Client: The target is a ribbon-helix-helix domain-containing protein from Puniceispirillum.

Target sequence: MIQKRQKRNVRLAHLRTTIVLEPYIWECISDIMQRESIDLDWFCQEIDKRRQFSSLASSMRIVTLFYFRLLAHSYENSMKKQKAGTPILSAPTTARNPVDHLKSDNLRSAFNRFARNEKRV

Starting nanobody, numbered sequentially along the chain: QVQLVESGGGLVQAGGSLRLSCAASGSTSSIHNSGWYRQAPGKERELVAAINAFTGPTYYADSVKGRFTISRDNAKNTVYLQMNSLKPEDTAVYYCAARTGAGGEIYWGQGTQVTVSS

Folding the sequences together gives this model.
Amino acid sequence: MIQKRQKRNVRLAHLRTTIVLEPYIWECISDIMQRESIDLDWFCQEIDKRRQFSSLASSMRIVTLFYFRLLAHSYENSMKKQKAGTPILSAPTTARNPVDHLKSDNLRSAFNRFARNEKRV
Amino acid sequence: QVQLVESGGGLVQAGGSLRLSCAASGSTSSIHNSGWYRQAPGKERELVAAINAFTGPTYYADSVKGRFTISRDNAKNTVYLQMNSLKPEDTAVYYCAARTGAGGEIYWGQGTQVTVSS
């Protein structure tokens, strides 16, 4: 069975557009937005600033992939530290003023890696 | 809806100059980003320069900074790449690219060969 792609409207810097993505990708994007305390418009605007000639939908898939790969690496490093000593309570989500704070290293790194990828086709 | 026609490639000696042109036709008012990629034999296609329809030039590869200039003529719907101080390592097929709107269809030219002899 093939799941239907889902449409969502977003506002970019100069116009509004509709993005069509697979439900699994929308679930992943919702997870990023919750973890990072961001909304869809902001997420798409940051991708749009960095994309050159990839479609916005393709760009969102790529950034989402980079984000979770980097997140997995962060957990692997945390597990190494926990194995070496007393367990570290993982409360990495105690962000104060998340809207006013710099975005996490994982999200910033995902955007930077995406921007580098846009330079090579 | 958008067609890109490249011109200006050719053979030039090192230290010389060429100007590439990319003329756009069709729904050209929808173009938000334009640029040039190049591909040398056996290498990945790399972005050389890019220009935003609203804000001007947005990118130059480190290998071409100070030597190449991207510009556009809105009246002619044409994007230019001025290539000065050419080196043998600039030898490649140069492709014009354009992206429409935010949802963005991507259009490519056919490519034009630039050969820089030593």

Consultant: Every structure and binding outcome here comes from computation, and none from experimental measurement.

Client: The first round is A102G, in the nanobody's CDR3. What happens?

Consultant: Predicted affinity rises sharply, and this becomes the current lead. The alanine rests against target L12 and T17; glycine gives that up but keeps the backbone hydrogen bond to target R51. Its neighbour G103 gains backbone bonds to target R51 and L56, while binder N33 loses one to the backbone of target Q52. Glycine's flexibility probably lets the loop settle where its main chain pairs better.

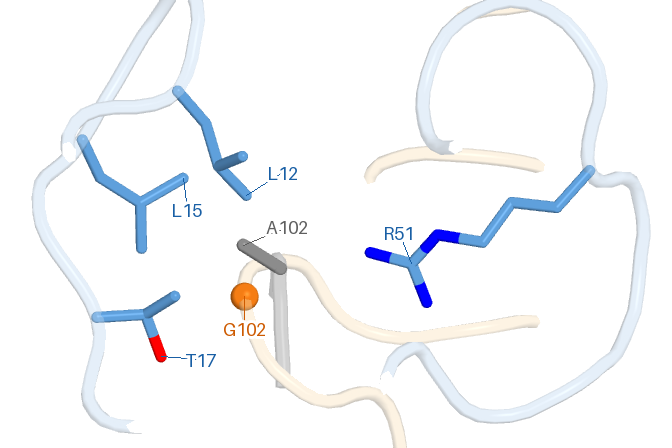
A102G with target L12, L15, T17 and R51, showing the old side chain in gray, the new in orange and target residues in blue. Each close-up shows one of several predicted models, with close polar atoms joined by dashes; the text follows the consensus of the predictions, so the two can differ.

Client: With G102 carried forward, what about S34W in CDR1?

Consultant: It is predicted to weaken binding greatly. Serine only grazes target F53, and with tryptophan the nanobody cannot be placed reliably. There may be too little room for so large a ring.

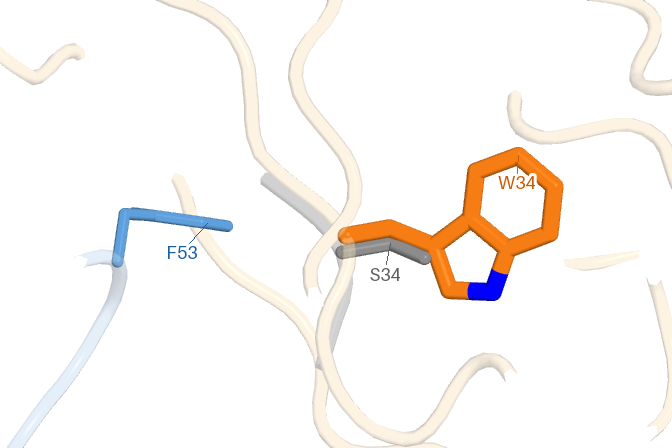
S34W beside target F53.

Client: And G102Y, back in CDR3?

Consultant: A large predicted loss. Glycine bonds to target R51 through its backbone, whereas the tyrosine variant has no dependable bound structure. Since even alanine does worse than glycine, this position seems to favor having no side chain.

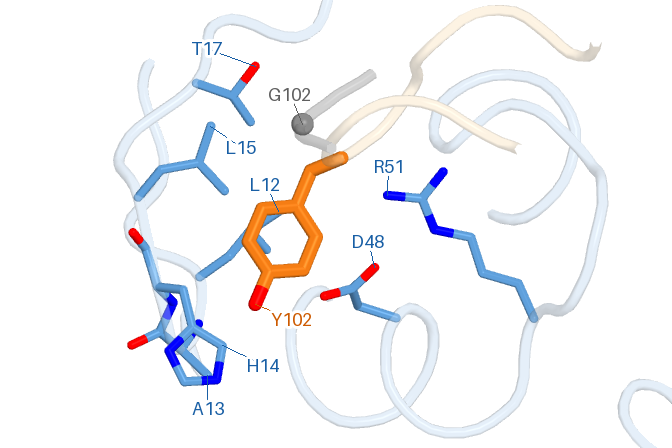
G102Y overlaid on the earlier pose, with target L12, L15, T17 and R51.

Client: How does F54Y/A97Y/G102D fare, spanning CDR2 and CDR3?

Consultant: Predicted affinity is far lower. In the current lead, F54 lies against target H14, A97 against target F53, and G102 bonds to target R51. The variant's placement is uncertain, and this round cannot separate the three effects.

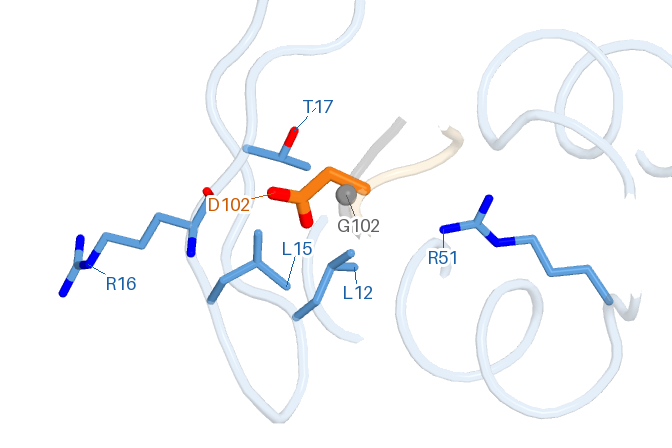
G102D overlaid on the earlier pose, among target L12, L15, T17 and R51.

Client: What does G104P do in CDR3?

Consultant: It is expected to reduce affinity severely. G104 only brushes target R51 and S55, yet with proline no convincing complex emerges. Proline restricts the backbone and removes its amide hydrogen, so the cost may lie in loop shape.

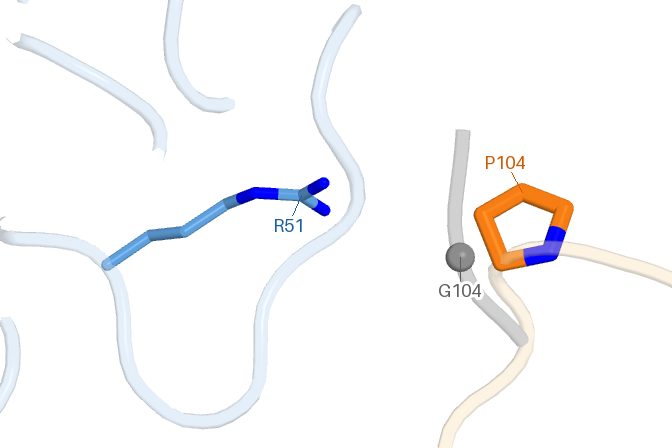
G104P superimposed on the earlier pose, near target R51.

Client: And I106Q, further along that loop?

Consultant: Predicted affinity falls steeply. Isoleucine sits against target F53 and S54, and the glutamine variant has no trustworthy placement. A polar amide is probably a poor replacement for hydrocarbon beside an aromatic ring.

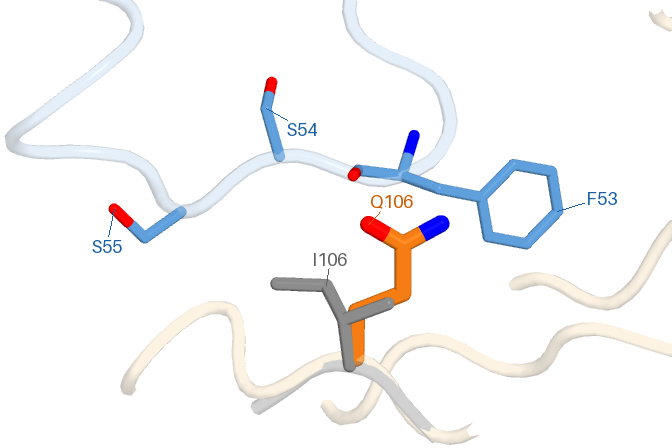
I106Q on the earlier pose, with target F53, S54 and S55.

Client: What comes of S34T/A97Y/I106R, in CDR1 and CDR3?

Consultant: The combination is predicted to weaken binding substantially. All three original residues border target F53, though S34 only marginally, and the new contacts cannot be read with confidence. Enlarging all three may crowd that ring, but no single substitution can be blamed.

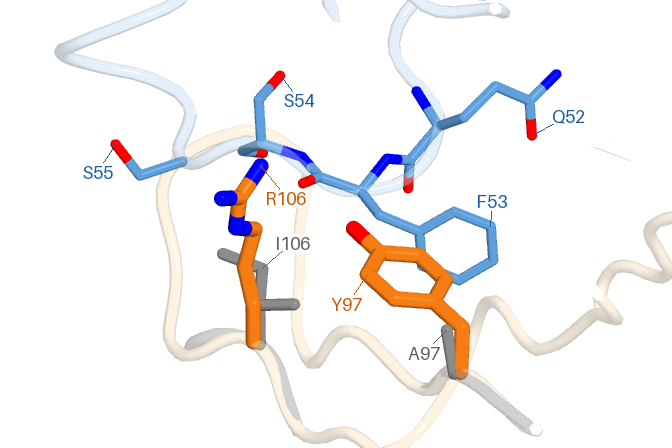
I106R and A97Y on the earlier pose, with target Q52, F53, S54 and S55.

Client: What about G102D alone?

Consultant: That brings a large predicted loss. The backbone bond to target R51 can no longer be assessed, because the binding mode is uncertain. Aspartate might seem a natural partner for that arginine, but the result again suggests that glycine's size or flexibility matters more. It also shows that G102D is damaging without F54Y and A97Y.

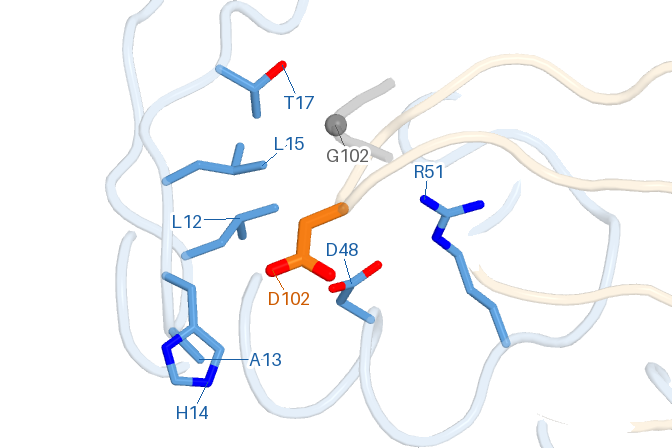
G102D among target L12, L15, T17, D48 and R51.

Client: And G103E, at the next position?

Consultant: This is expected to enhance affinity, and it joins A102G in the current lead. Glutamate keeps glycine's backbone hydrogen bonds to target T17, R51 and L56, and adds bonds to target S55 and the backbone of A57. Target L56 and A57 are helical, and a carboxylate suits the free amide groups at the start of a helix, which may explain the benefit. Elsewhere, framework E44 gains a salt bridge to target R120.

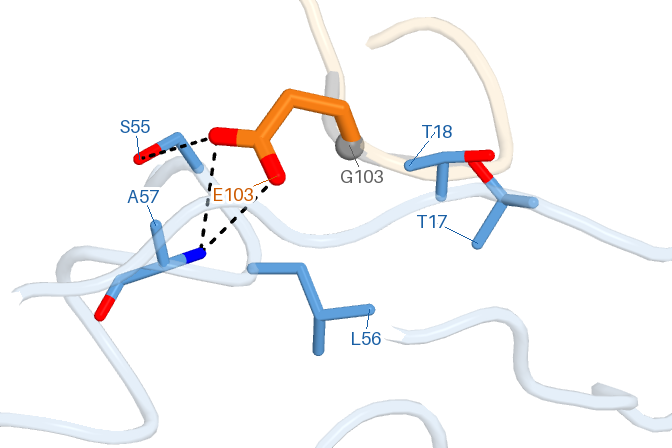
G103E with target T17, T18, S55, L56 and A57.

Client: Next is N33R/F54K/G102P, one substitution in each CDR. How does it compare?

Consultant: Predicted affinity falls far below the current lead's. Beforehand, N33 bonds to target Q52 and touches target F53, F54 meets target H14, and G102 bonds to target R51. Afterwards, no reliable arrangement is found. Proline at 102 is a reasonable suspect, given the other replacements there, but it is not isolated.

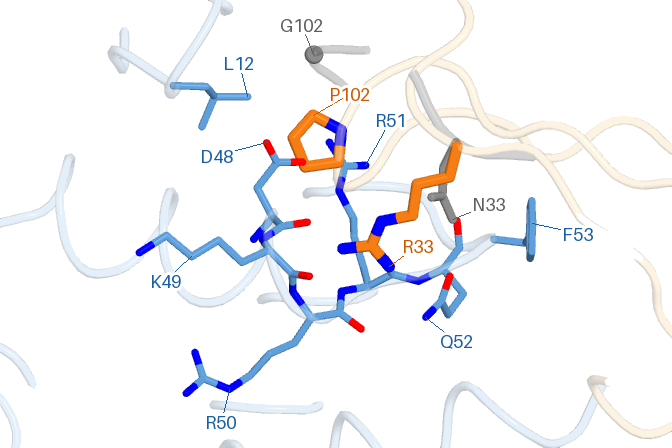
N33R and G102P overlaid on the earlier pose, with target L12, R51, Q52 and F53.

Client: What does G101Y do in CDR3?

Consultant: On this lead, it is expected to reduce affinity greatly. Glycine hardly reaches target L15, and the tyrosine variant cannot be positioned with confidence. The contacts do not explain the loss.

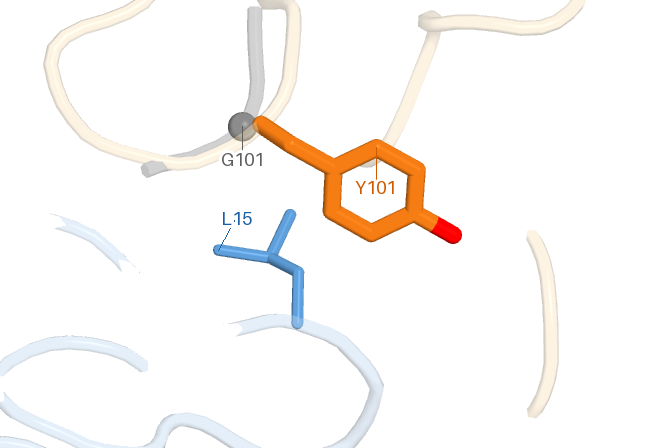
G101Y beside target L15.

Client: And N33R/G101Y/I106V, across CDR1 and CDR3?

Consultant: Together they are predicted to strengthen binding, so all three enter the current lead. R33 retains asparagine's hydrogen bond to target Q52 and its contact with target F53. Y101 lies against target L15, which glycine scarcely touches, and V106 keeps isoleucine's packing with target F53 and S54.

Elsewhere, binder L47 and A50 gain contact with target F53, and binder R45 gains a backbone bond to target V121. Binder F54 leaves target H14, and the salt bridges from binder E44 to target R120 and from binder R99 to target D48 disappear. Fuller enclosure of F53 may outweigh those losses. No one substitution earns the credit, and since G101Y alone is a large predicted loss, its effect appears to depend on its partners.

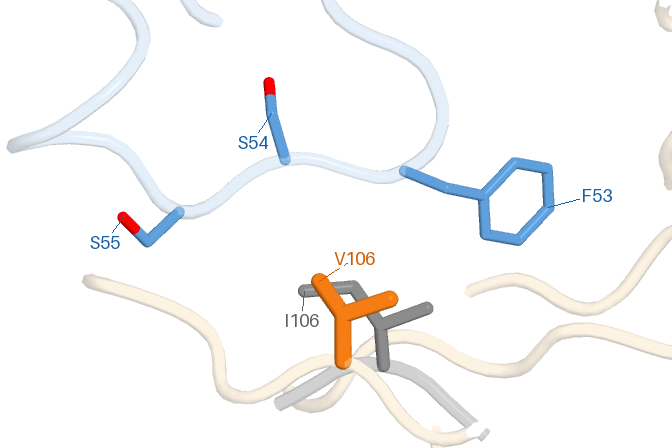
I106V with target F53, S54 and S55.

Client: From there, what about S34R/G35F/V106R, in the same two loops?

Consultant: Predicted affinity is much lower. S34 and G35 sit at the fringe of target F53, while V106 presses against target F53 and S54. The variant yields no credible complex. Added bulk and two positive charges may be more than this hydrophobic site can accommodate.

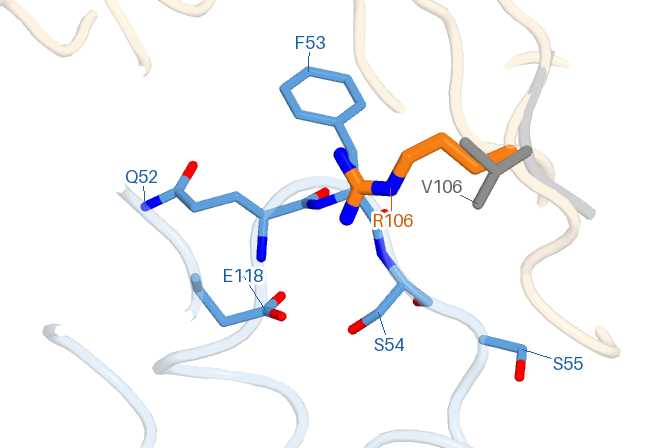
V106R on the earlier pose, with target Q52, F53, S54, S55 and E118.

Client: How does G104T fare in CDR3?

Consultant: It is predicted to weaken binding markedly. Glycine lightly touches target R51 and S55; threonine keeps only the slight contact with S55, and neighbouring E103 loses its backbone bond to target T17. Taken with G104P, this suggests that glycine permits a loop shape on which its neighbour's bonding depends.

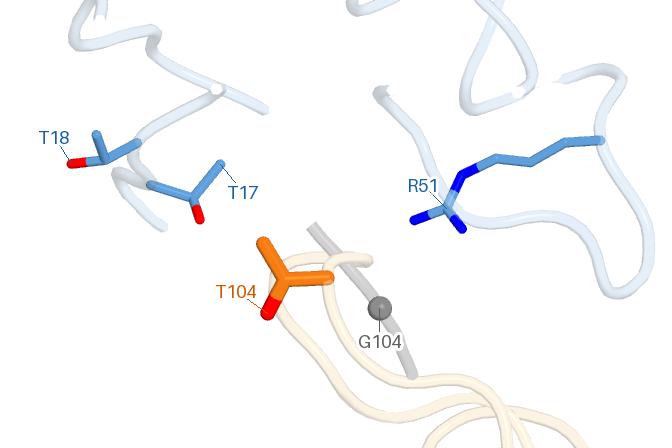
G104T with target T17, T18 and R51.

Client: And A97G/R99Q/E103Q, all within CDR3?

Consultant: The result is a heavy predicted loss. In the current lead, A97 and R99 both contact target F53, and R99 also meets target R51 and bonds to the backbone of target Q52. E103 bonds to target T17, R51, L56 and A57. The variant's binding mode is unresolved; reduced packing and the missing carboxylate could each contribute.

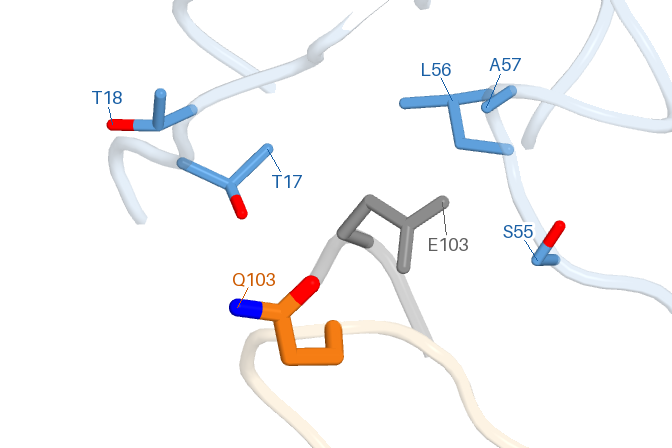
E103Q superimposed on the earlier pose, with target T17, S55, L56 and A57.

Client: What happens with R99S by itself?

Consultant: Predicted affinity falls, though less drastically. Serine still touches target F53, but loses arginine's packing against target R51 and its bond to the backbone of target Q52. Removing a positive charge near R51 might look helpful, yet the long side chain's contacts apparently outweigh any repulsion.

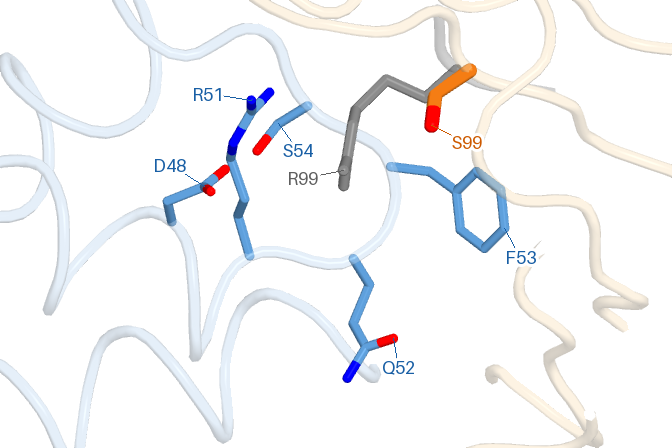
R99S with target D48, R51, Q52, F53 and S54.

Client: What about Y59R/E103R/G104P, in CDR2 and CDR3?

Consultant: This set is expected to reduce affinity sharply. It replaces the tyrosine lying against target K119, reverses the charge that meets the backbone of target A57, and stiffens the loop near target R51 and S55. No dependable structure shows the new contacts. All three are plausible liabilities, and G104P alone is already a large predicted loss on an earlier lead.

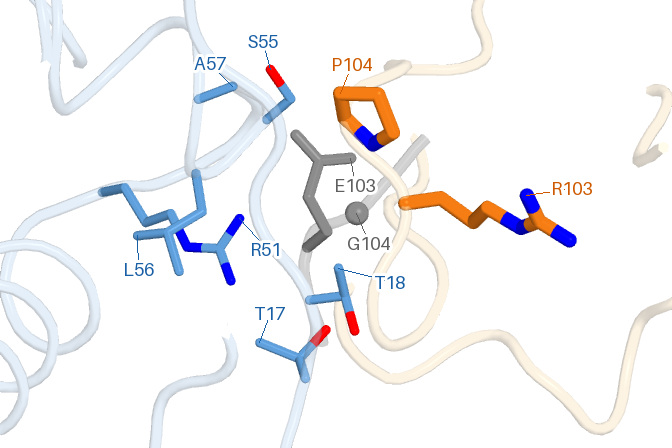
E103R and G104P on the earlier pose, with target T17, R51, S55, L56 and A57.

Client: And R33N/G102A/E103D, in CDR1 and CDR3?

Consultant: Predicted affinity is far lower, so the current lead stays. Two substitutions restore starting residues, at 33 beside target Q52 and F53, and at 102 beside target R51. The third shortens the acid that reaches target A57. The variant's placement is unreliable. Alanine may hinder the loop and aspartate may fall short, but their shares are unknown.

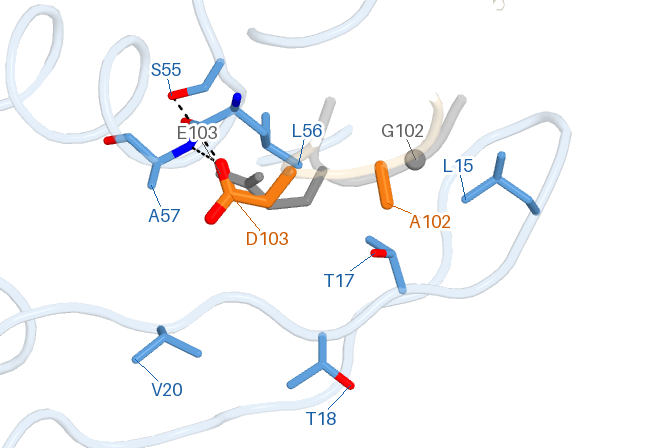
E103D and G102A with target L15, T17, S55, L56 and A57.

Client: Which design is best overall?

Consultant: The one carrying N33R/G101Y/A102G/G103E/I106V. Its predicted affinity is far higher than the starting nanobody's, and its interface is modelled with confidence.

Its sequence is: QVQLVESGGGLVQAGGSLRLSCAASGSTSSIHRSGWYRQAPGKERELVAAINAFTGPTYYADSVKGRFTISRDNAKNTVYLQMNSLKPEDTAVYYCAARTYGEGEVYWGQGTQVTVSS

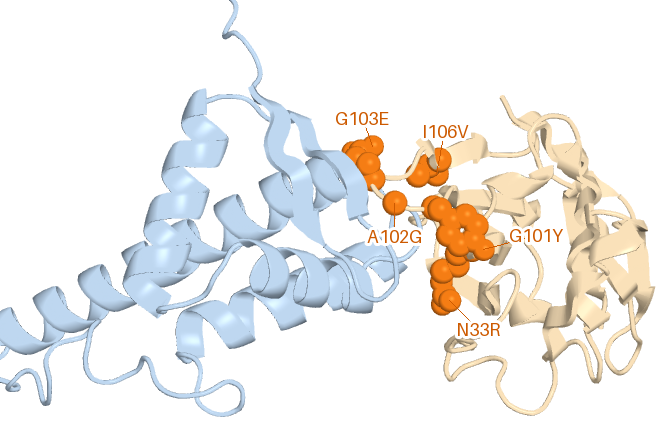
The whole final complex, with the target pale blue, the binder pale orange and side chains that differ from the start as orange spheres.

Client: What does this target want from a binder?

Consultant: The predictions favor a close-fitting enclosure for target F53, built from binder R33, Y37, L47, A50, A97, R99 and V106. They favor a branched hydrophobic residue at 106, valine or isoleucine, and keeping 34, 35 and 97 small, although the evidence for 35 and 97 comes only from combinations. Arginine at 99 has the reach to meet target R51 and Q52, while either asparagine or arginine at 33 can bond to Q52.

They also favor a CDR3 whose backbone bonds to target T17, R51 and L56, with glycines at 102 and 104 flanking a glutamate that reaches the backbone of target A57. Tyrosine at 101 can cover target L15, but is supported only alongside N33R and I106V.

The framework holds the target's C-terminal end: binder Y37 and R45 meet target V121, E46 forms a salt bridge with target R120, and L47, helped by CDR2's Y59, meets target K119. None of these is substituted alone, so their preferences remain open.

The predictions argue against replacing glycine at 102 or 104, shortening R99, putting a polar or charged residue at 106, and filling the small positions around target F53 with bulky side chains.